Scientist: A lone tyrosine stands out among the arginines and smaller residues at this site on carboxymuconolactone decarboxylase, from Actinomycetota.

The target sequence is: MAHVTLLERPHGVIGRLAFAYSRRRFGRLVEPAMAAAHHRGVLVAMGALEAVAGAGWRRLDPGLRWLAIQLTSARIGCSWCLDYGYYESQQNEMDPAKIRDVANWRDSELYDERERAVLEYAELATATPVAVAGEVMSSLRRHLSEAEVVELASWVALENYRSRFNGGLGLKSQGFADECAVPVAAAVASGRR

The starting minibinder, 91 residues long, is: SEAQRRENQMYSRMAIEDLTKAQAGVKKALELWAKAAELDFEAKMEKAGGGEDREKIRADYELEKREVAETAKRMSALFDELFEVAEENGQ

Folding the sequences together gives this model.
Amino acid sequence: MAHVTLLERPHGVIGRLAFAYSRRRFGRLVEPAMAAAHHRGVLVAMGALEAVAGAGWRRLDPGLRWLAIQLTSARIGCSWCLDYGYYESQQNEMDPAKIRDVANWRDSELYDERERAVLEYAELATATPVAVAGEVMSSLRRHLSEAEVVELASWVALENYRSRFNGGLGLKSQGFADECAVPVAAAVASGRR
Amino acid sequence: SEAQRRENQMYSRMAIEDLTKAQAGVKKALELWAKAAELDFEAKMEKAGGGEDREKIRADYELEKREVAETAKRMSALFDELFEVAEENGQ
Repeated sequence: MAHVTLLERPHGVIGRLAFAYSRRRFGRLVEPAMAAAHHRGVLVAMGALEAVAGAGWRRLDPGLRWLAIQLTSARIGCSWCLDYGYYESQQNEMDPAKIRDVANWRDSELYDERERAVLEYAELATATPVAVAGEVMSSLRRHLSEAEVVELASWVALENYRSRFNGGLGLKSQGFADECAVPVAAAVASGRR
Repeated sequence: SEAQRRENQMYSRMAIEDLTKAQAGVKKALELWAKAAELDFEAKMEKAGGGEDREKIRADYELEKREVAETAKRMSALFDELFEVAEENGQ
């Protein structure tokens, strides 16, 4: 399944702390930590980045952030990220319909103009090659300050990192969201849920 | 087991030591950020022409001070959680 052994026993001080934190925070060992634990430098770097982002990247409206993250996960096809992202959105009382329908945002009536601008950015910034044009940026700037645009770019880039790390290593949904039926790629790939 | 308990206690002490050093580093980084904001504010105020410019410069500085304080608060809460995890793991 996963393309590397998922370590169940930690290595050293950092590994032990990371696994204990995972159990405390998530109720179980999370596969990204079990995979990253093979490489202390990667584990530390991922943990530090997540900590700094979580503490300091707070200008962007959390609702917009979650929509951008979830769409990015769906376009890359990270089933672990989709599962956890839905779970986290529910812990923050986000509208579950908006999260579930995010991959279909262009055809959905659920999103207002500000949300659509953010989703279009996330989609085009995730495209290969990156497809963000001046018009997309102009639309964003009607709703967001430059600081908020930079933060949005940072969250989308971080989710690209997360989703490609997890997806590239074959990490799968761990059942955080019992009703998460959002397909992995193009809102179709995940059969789970 | 007795050997496992001693090992857990050893790793807990090592984790607490490492977390203490990391927390000190984060506090220093936040202090440097606050100082940079203050110096930037002072430099801009020295060059400001009129009252409207000075009001904007001050408002921007006050916003950045709040951002530093809130980031510090959230980092402190995270470290508190990590210390708790480390201590629990040594029992």

Colleague: Every structure and binding effect we discuss is computed rather than measured in a laboratory. Each mutant carries swaps in the binder and is compared with the running best, initially the starting design.

Scientist: What is the net effect of arginine 74 to valine with leucine 78 to glutamine?

Colleague: A net loss in predicted binding, so the start stays. Both swaps lie in the second helix, but neither design docks convincingly, so contacts cannot explain the loss.

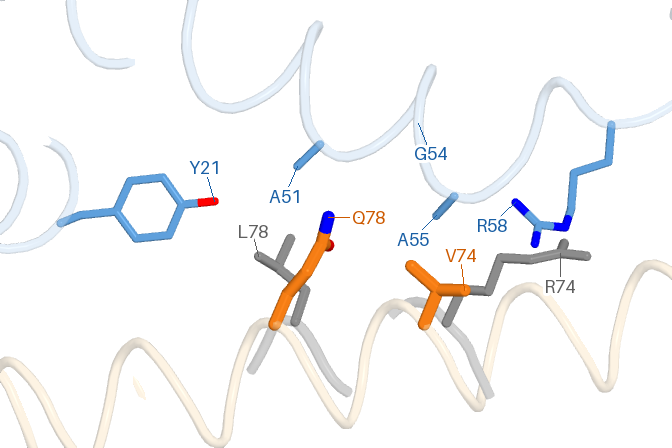
Arginine 74 to valine and leucine 78 to glutamine near target Tyr21, Ala55 and Arg58, with old side chains gray, new ones orange and target residues blue. In every panel, a dashed line is a polar contact in that particular model; the discussion ignores those that don't recur across predictions.

Scientist: Should I prioritize methionine 75 to leucine with asparagine 89 to methionine?

Colleague: Yes, predicted binding rises sharply, making this the running best. The binder now takes a definite position, its second helix setting Leu75 against target Ala55 and Met89 against target Arg16, Leu17 and Ala20. Nonpolar packing at two separate spots plausibly anchors the helix, though neither swap can take sole credit.

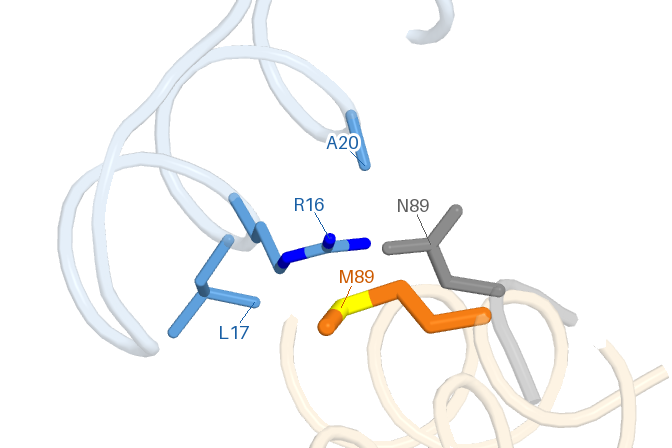
Asparagine 89 to methionine, with target Arg16, Leu17 and Ala20.

Scientist: True or false: lysine 27 to arginine with glutamate 67 to aspartate boosts affinity.

Colleague: False; predicted affinity stays about level, and neither is kept. Binder position 27, in the first helix, makes no lasting target contact either way. The shorter Asp67 keeps the salt bridge to target Arg59 but loses the packing, and binder Arg74 loses its hydrogen bond to the backbone of target Ala55.

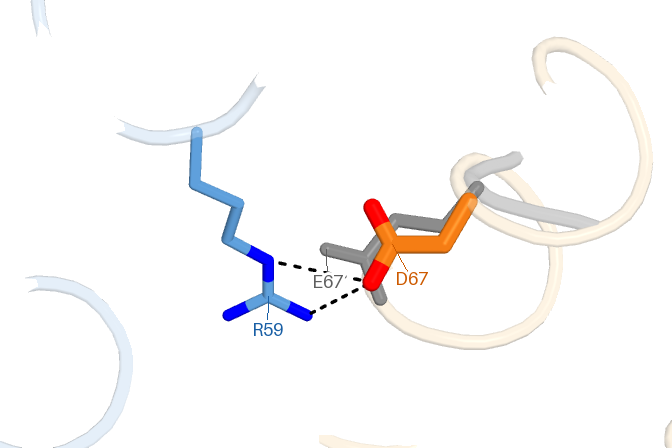
Glutamate 67 to aspartate, with target Arg59.

Scientist: How does binding change with asparagine 8 to aspartate and arginine 74 to glutamate?

Colleague: It is predicted to fall, so both are dropped. Binder Asp8 turns a faint contact with target Arg16 into a salt bridge, and Glu74 removes a like-charge pairing with target Arg58. However, the backbone hydrogen bond to target Ala55 goes, which may outweigh the better-matched charges.

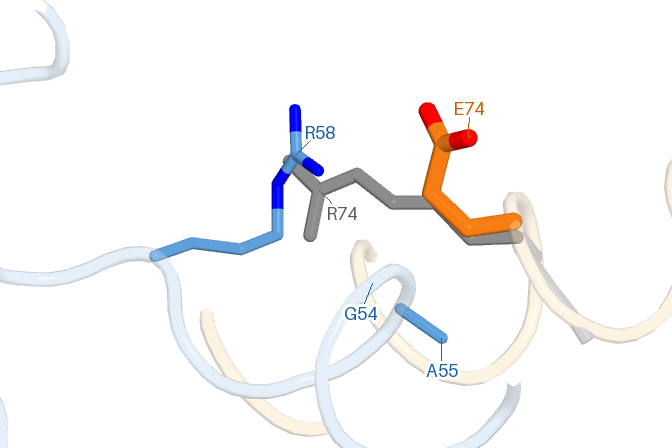
Arginine 74 to glutamate, with target Gly54, Ala55 and Arg58.

Scientist: Does leucine 19 to arginine with leucine 75 to methionine deserve priority?

Colleague: No, predicted binding falls steeply, and the mutant has no reliable placement. Binder Leu19, in the first helix, normally rests on target Leu17, and Leu75 on target Ala55. A charge beside a hydrophobic patch, a more flexible side chain at 75, or both could be responsible.

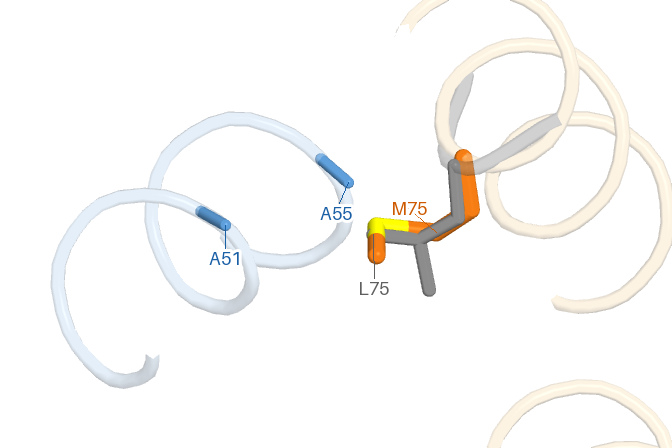
Leucine 75 to methionine, with target Ala51 and Ala55.

Scientist: True or false: leucine 19 to methionine with valine 85 to tryptophan raises affinity.

Colleague: False; modelled affinity drops greatly, and the docking becomes uncertain. In the running best, Leu19 meets target Leu17, while Val85 nestles among target Leu17, Ala20, Tyr21 and Arg24. Tryptophan is probably too large for that space, although the methionine may contribute.

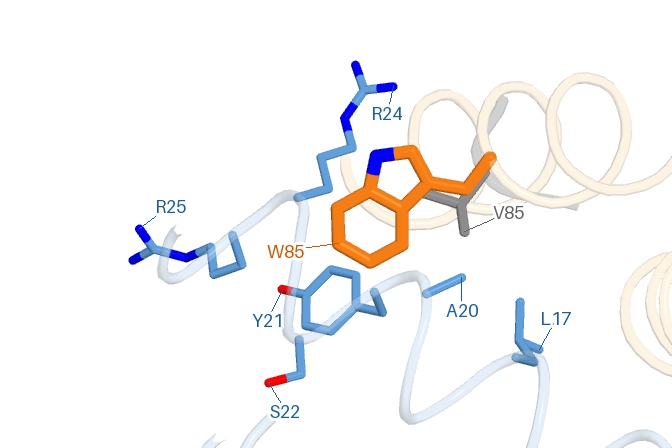
Valine 85 to tryptophan, overlaid on the earlier design's pose, with target Leu17, Ala20, Tyr21 and Arg24.

Scientist: What is the net effect of glutamate 84 to tryptophan with valine 85 to isoleucine?

Colleague: A predicted loss, so neither stays. Binder Trp84 still lies against target Arg24, but the salt bridges to that arginine from positions 84 and 88 both disappear. Position 85 also loses target Leu17, and binder Met89 loses target Ala20. Either the missing charge or the extra bulk could matter.

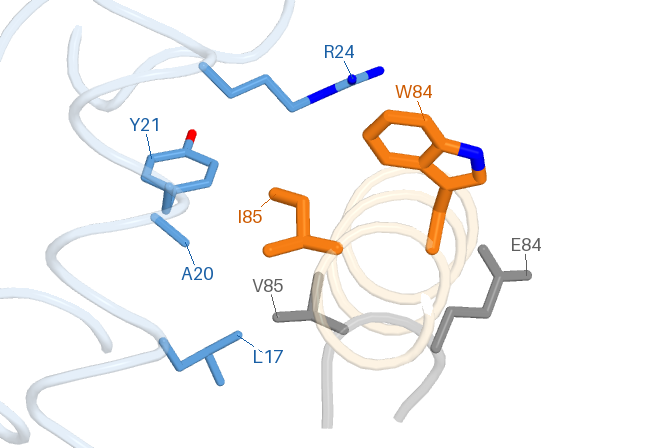
Valine 85 to isoleucine and glutamate 84 to tryptophan, with target Leu17, Ala20, Tyr21 and Arg24.

Scientist: Should I prioritize tyrosine 11 to serine with threonine 71 to valine?

Colleague: No, computed binding is far weaker. Binder Tyr11 reaches from the first helix across target Gly12, Val13 and Arg16, whereas serine reaches only the arginine. Binder Val71 keeps target Ala55 but loses Gly56, and other contacts go too, including binder Arg74's hydrogen bond. Losing the broad ring is a plausible cause, but it is not isolated.

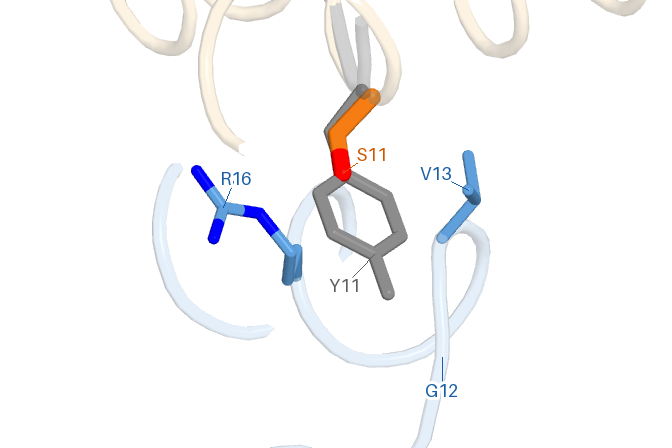
Tyrosine 11 to serine, with target Gly12, Val13 and Arg16.

Scientist: True or false: aspartate 18 to isoleucine with glutamate 70 to glycine improves affinity.

Colleague: True, predicted affinity goes up, and this becomes the running best. In the binder's first helix, Asp18 only grazes target Val13, while isoleucine packs against it, a likely better match for a nonpolar neighbor. Binder Gly70 brushes target Ala55 where glutamate has no consistent contact, and it may share the credit.

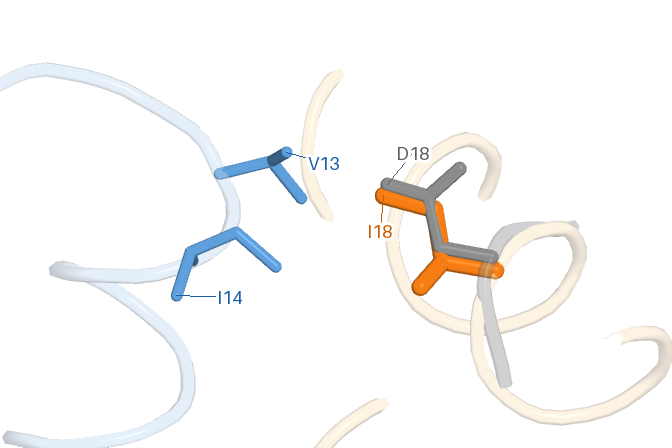
Aspartate 18 to isoleucine, with target Val13 and Ile14.

Scientist: What do leucine 19 to phenylalanine and glutamate 67 to aspartate do overall?

Colleague: They have essentially no predicted effect, so the running best stands. Binder Phe19 keeps target Leu17 and adds Ile14, but binder Ile18 loses target Val13, perhaps an even trade. Asp67 holds target Arg59 as the glutamate does.

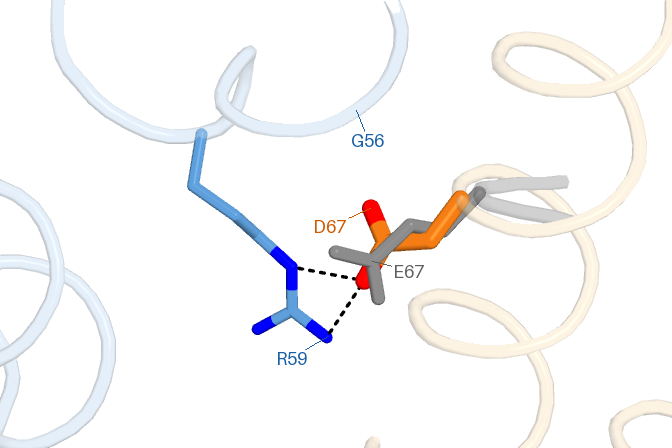
Glutamate 67 to aspartate, with target Gly56 and Arg59.

Scientist: Is leucine 63 to proline with glutamate 67 to aspartate worth prioritizing?

Colleague: Yes, predicted binding rises, and both join the running best. Binder Asp67 retains the packing and salt bridge with target Arg59, while Pro63 has less contact with that arginine than leucine does. The contacts do not explain the gain, and proline usually strains a helix.

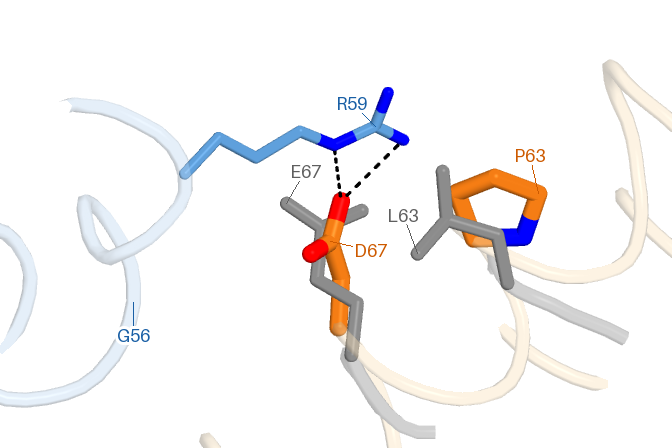
Glutamate 67 to aspartate and leucine 63 to proline, with target Gly56 and Arg59.

Scientist: True or false: aspartate 67 to phenylalanine with glutamate 81 to phenylalanine boosts affinity.

Colleague: False; expected affinity goes down. Binder Phe81 extends beyond target Tyr21 to Arg24 and Arg25, but Phe67 trades the salt bridge with target Arg59 for contact with Gly56. Binder Leu75 and Leu78 also lose target Ala51 and Tyr21, respectively. The added aromatic surface apparently does not repay those losses.

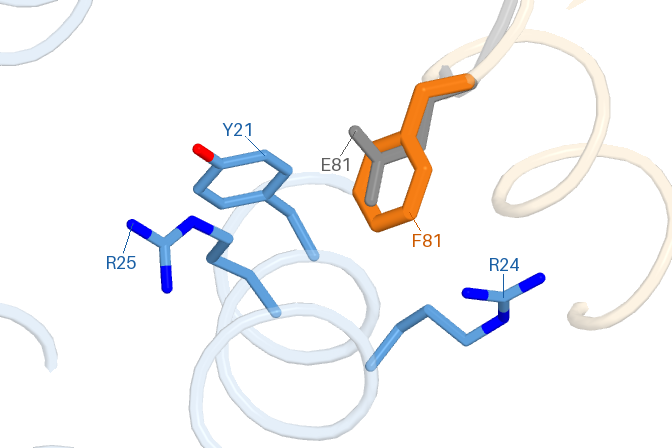
Glutamate 81 to phenylalanine, with target Tyr21, Arg24 and Arg25.

Scientist: What is the net effect of glycine 70 to serine with methionine 89 to phenylalanine?

Colleague: A net loss in modelled binding. Binder position 70 still skims target Ala55, and 89 still meets target Arg16, Leu17 and Ala20. Elsewhere in the binder, Ala15 gains target Leu17, but Arg74 loses its hydrogen bond and Val85 loses target Tyr21. The rigid ring may shift how the helix sits, though serine could also contribute.

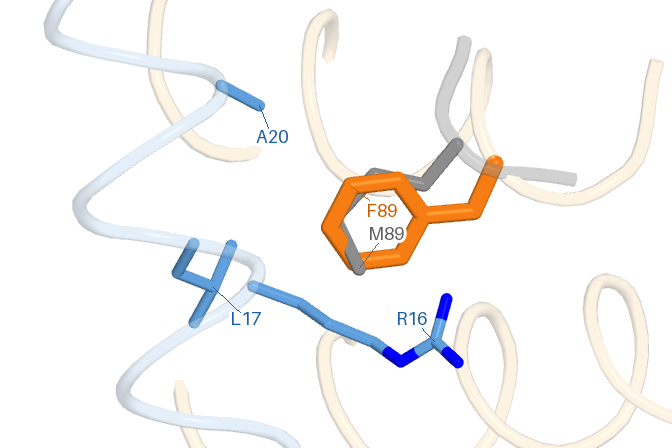
Methionine 89 to phenylalanine, with target Arg16, Leu17 and Ala20.

Scientist: Should I prioritize glutamine 4 to lysine with leucine 78 to phenylalanine?

Colleague: There is no particular reason to; predicted binding is about unchanged, and neither is kept. Binder Lys4 brings a positive charge near target Arg16, where glutamine has no stable contact. Phe78 covers target Tyr21 and Ala51, just as leucine does.

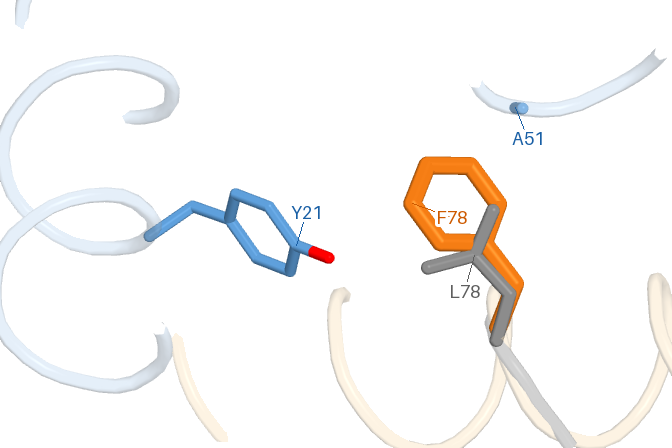
Leucine 78 to phenylalanine, with target Tyr21 and Ala51.

Scientist: True or false: leucine 82 to phenylalanine with glutamate 84 to tryptophan raises affinity.

Colleague: False; computed affinity stays roughly level, so the running best holds. Binder Phe82 keeps target Tyr21 and adds Leu17. Trp84 leans on target Arg24, which loses its salt bridges to binder positions 84 and 88. Binder Glu81 leaves target Tyr21 to pair with that arginine, possibly compensating.

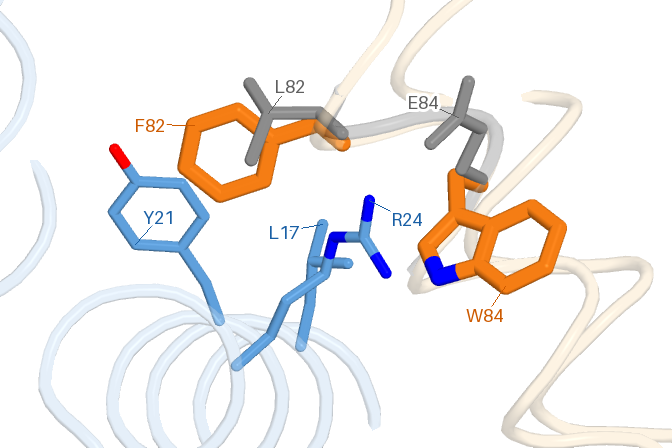
Leucine 82 to phenylalanine and glutamate 84 to tryptophan, with target Leu17, Tyr21 and Arg24.

Scientist: Where does binding end up with aspartate 67 to serine and leucine 78 to phenylalanine?

Colleague: Lower, by prediction, so both are dropped. Binder Ser67 only grazes target Gly56 and Arg59, without the salt bridge, while Phe78 keeps target Tyr21 and Ala51. Since that phenylalanine appears tolerated alongside Lys4, the missing acid is the likelier cause.

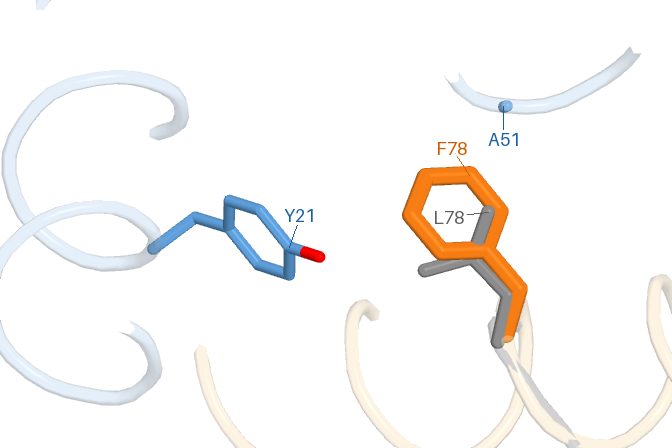
Leucine 78 to phenylalanine, beside target Tyr21 and Ala51.

Scientist: Would you prioritize lysine 35 to leucine with leucine 78 to phenylalanine?

Colleague: Not especially; predicted binding hardly moves, and neither is kept. Binder position 35, in the first helix, has no persistent target contact with either side chain. Phe78 again meets target Tyr21 and Ala51 without gaining a partner.

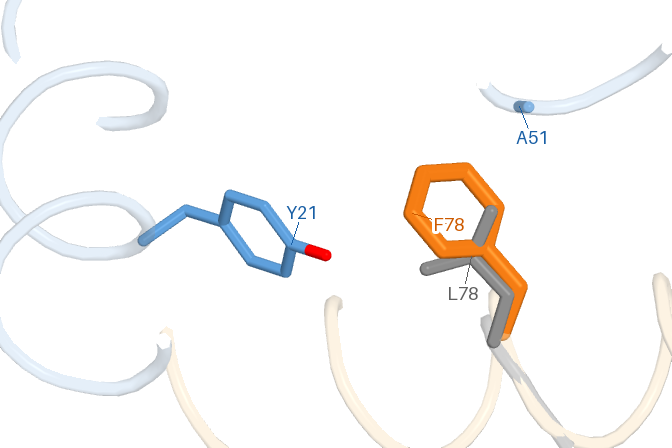
Leucine 78 to phenylalanine, near target Tyr21 and Ala51.

Scientist: Which design is best overall?

Colleague: The one combining methionine 75 to leucine, asparagine 89 to methionine, aspartate 18 to isoleucine, glutamate 70 to glycine, leucine 63 to proline and glutamate 67 to aspartate. It is predicted to bind far better than the start, with a confidently modelled interface.

Its sequence is: SEAQRRENQMYSRMAIEILTKAQAGVKKALELWAKAAELDFEAKMEKAGGGEDREKIRADYEPEKRDVAGTAKRLSALFDELFEVAEEMGQ

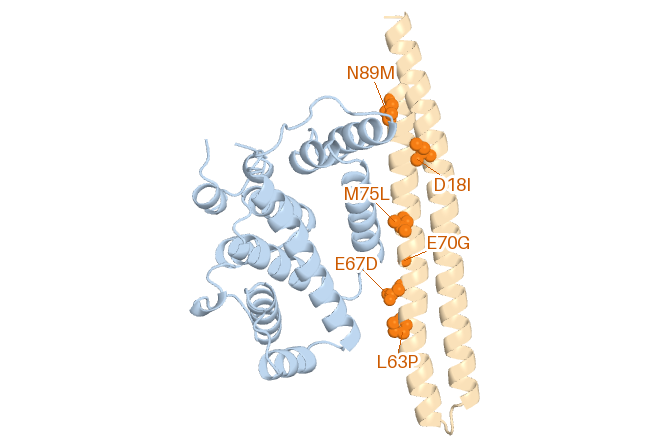
The final complex, with the target pale blue, the binder pale orange and side chains that differ from the start as orange spheres.

Scientist: So what does this target want from a binder?

Colleague: The predictions favor a nonpolar stripe bordered by acids. On the binder's second helix, Leu75 covers target Ala51 and Ala55, Leu78, Leu82 and a compact Val85 gather around target Tyr21, and a flexible Met89 reaches target Arg16, Leu17 and Ala20. On the first helix, a broad Tyr11 and nonpolar Met14 and Ile18 cover target Val13, while Leu19 meets target Leu17.

Around these, binder Glu7 pairs with target Arg16, Glu84 and Glu88 with target Arg24, and Asp67 with target Arg59. Binder Arg74 hydrogen-bonds to the target backbone.

Because the swaps come in pairs, single-position lessons remain inferences. Phenylalanine looks tolerated at binder positions 19, 78 and 82, without clear benefit. The predictions favor avoiding a positive charge at 19, a small residue at 11, extra bulk at 85 or 89, and the loss of Arg74 or the acid at 67.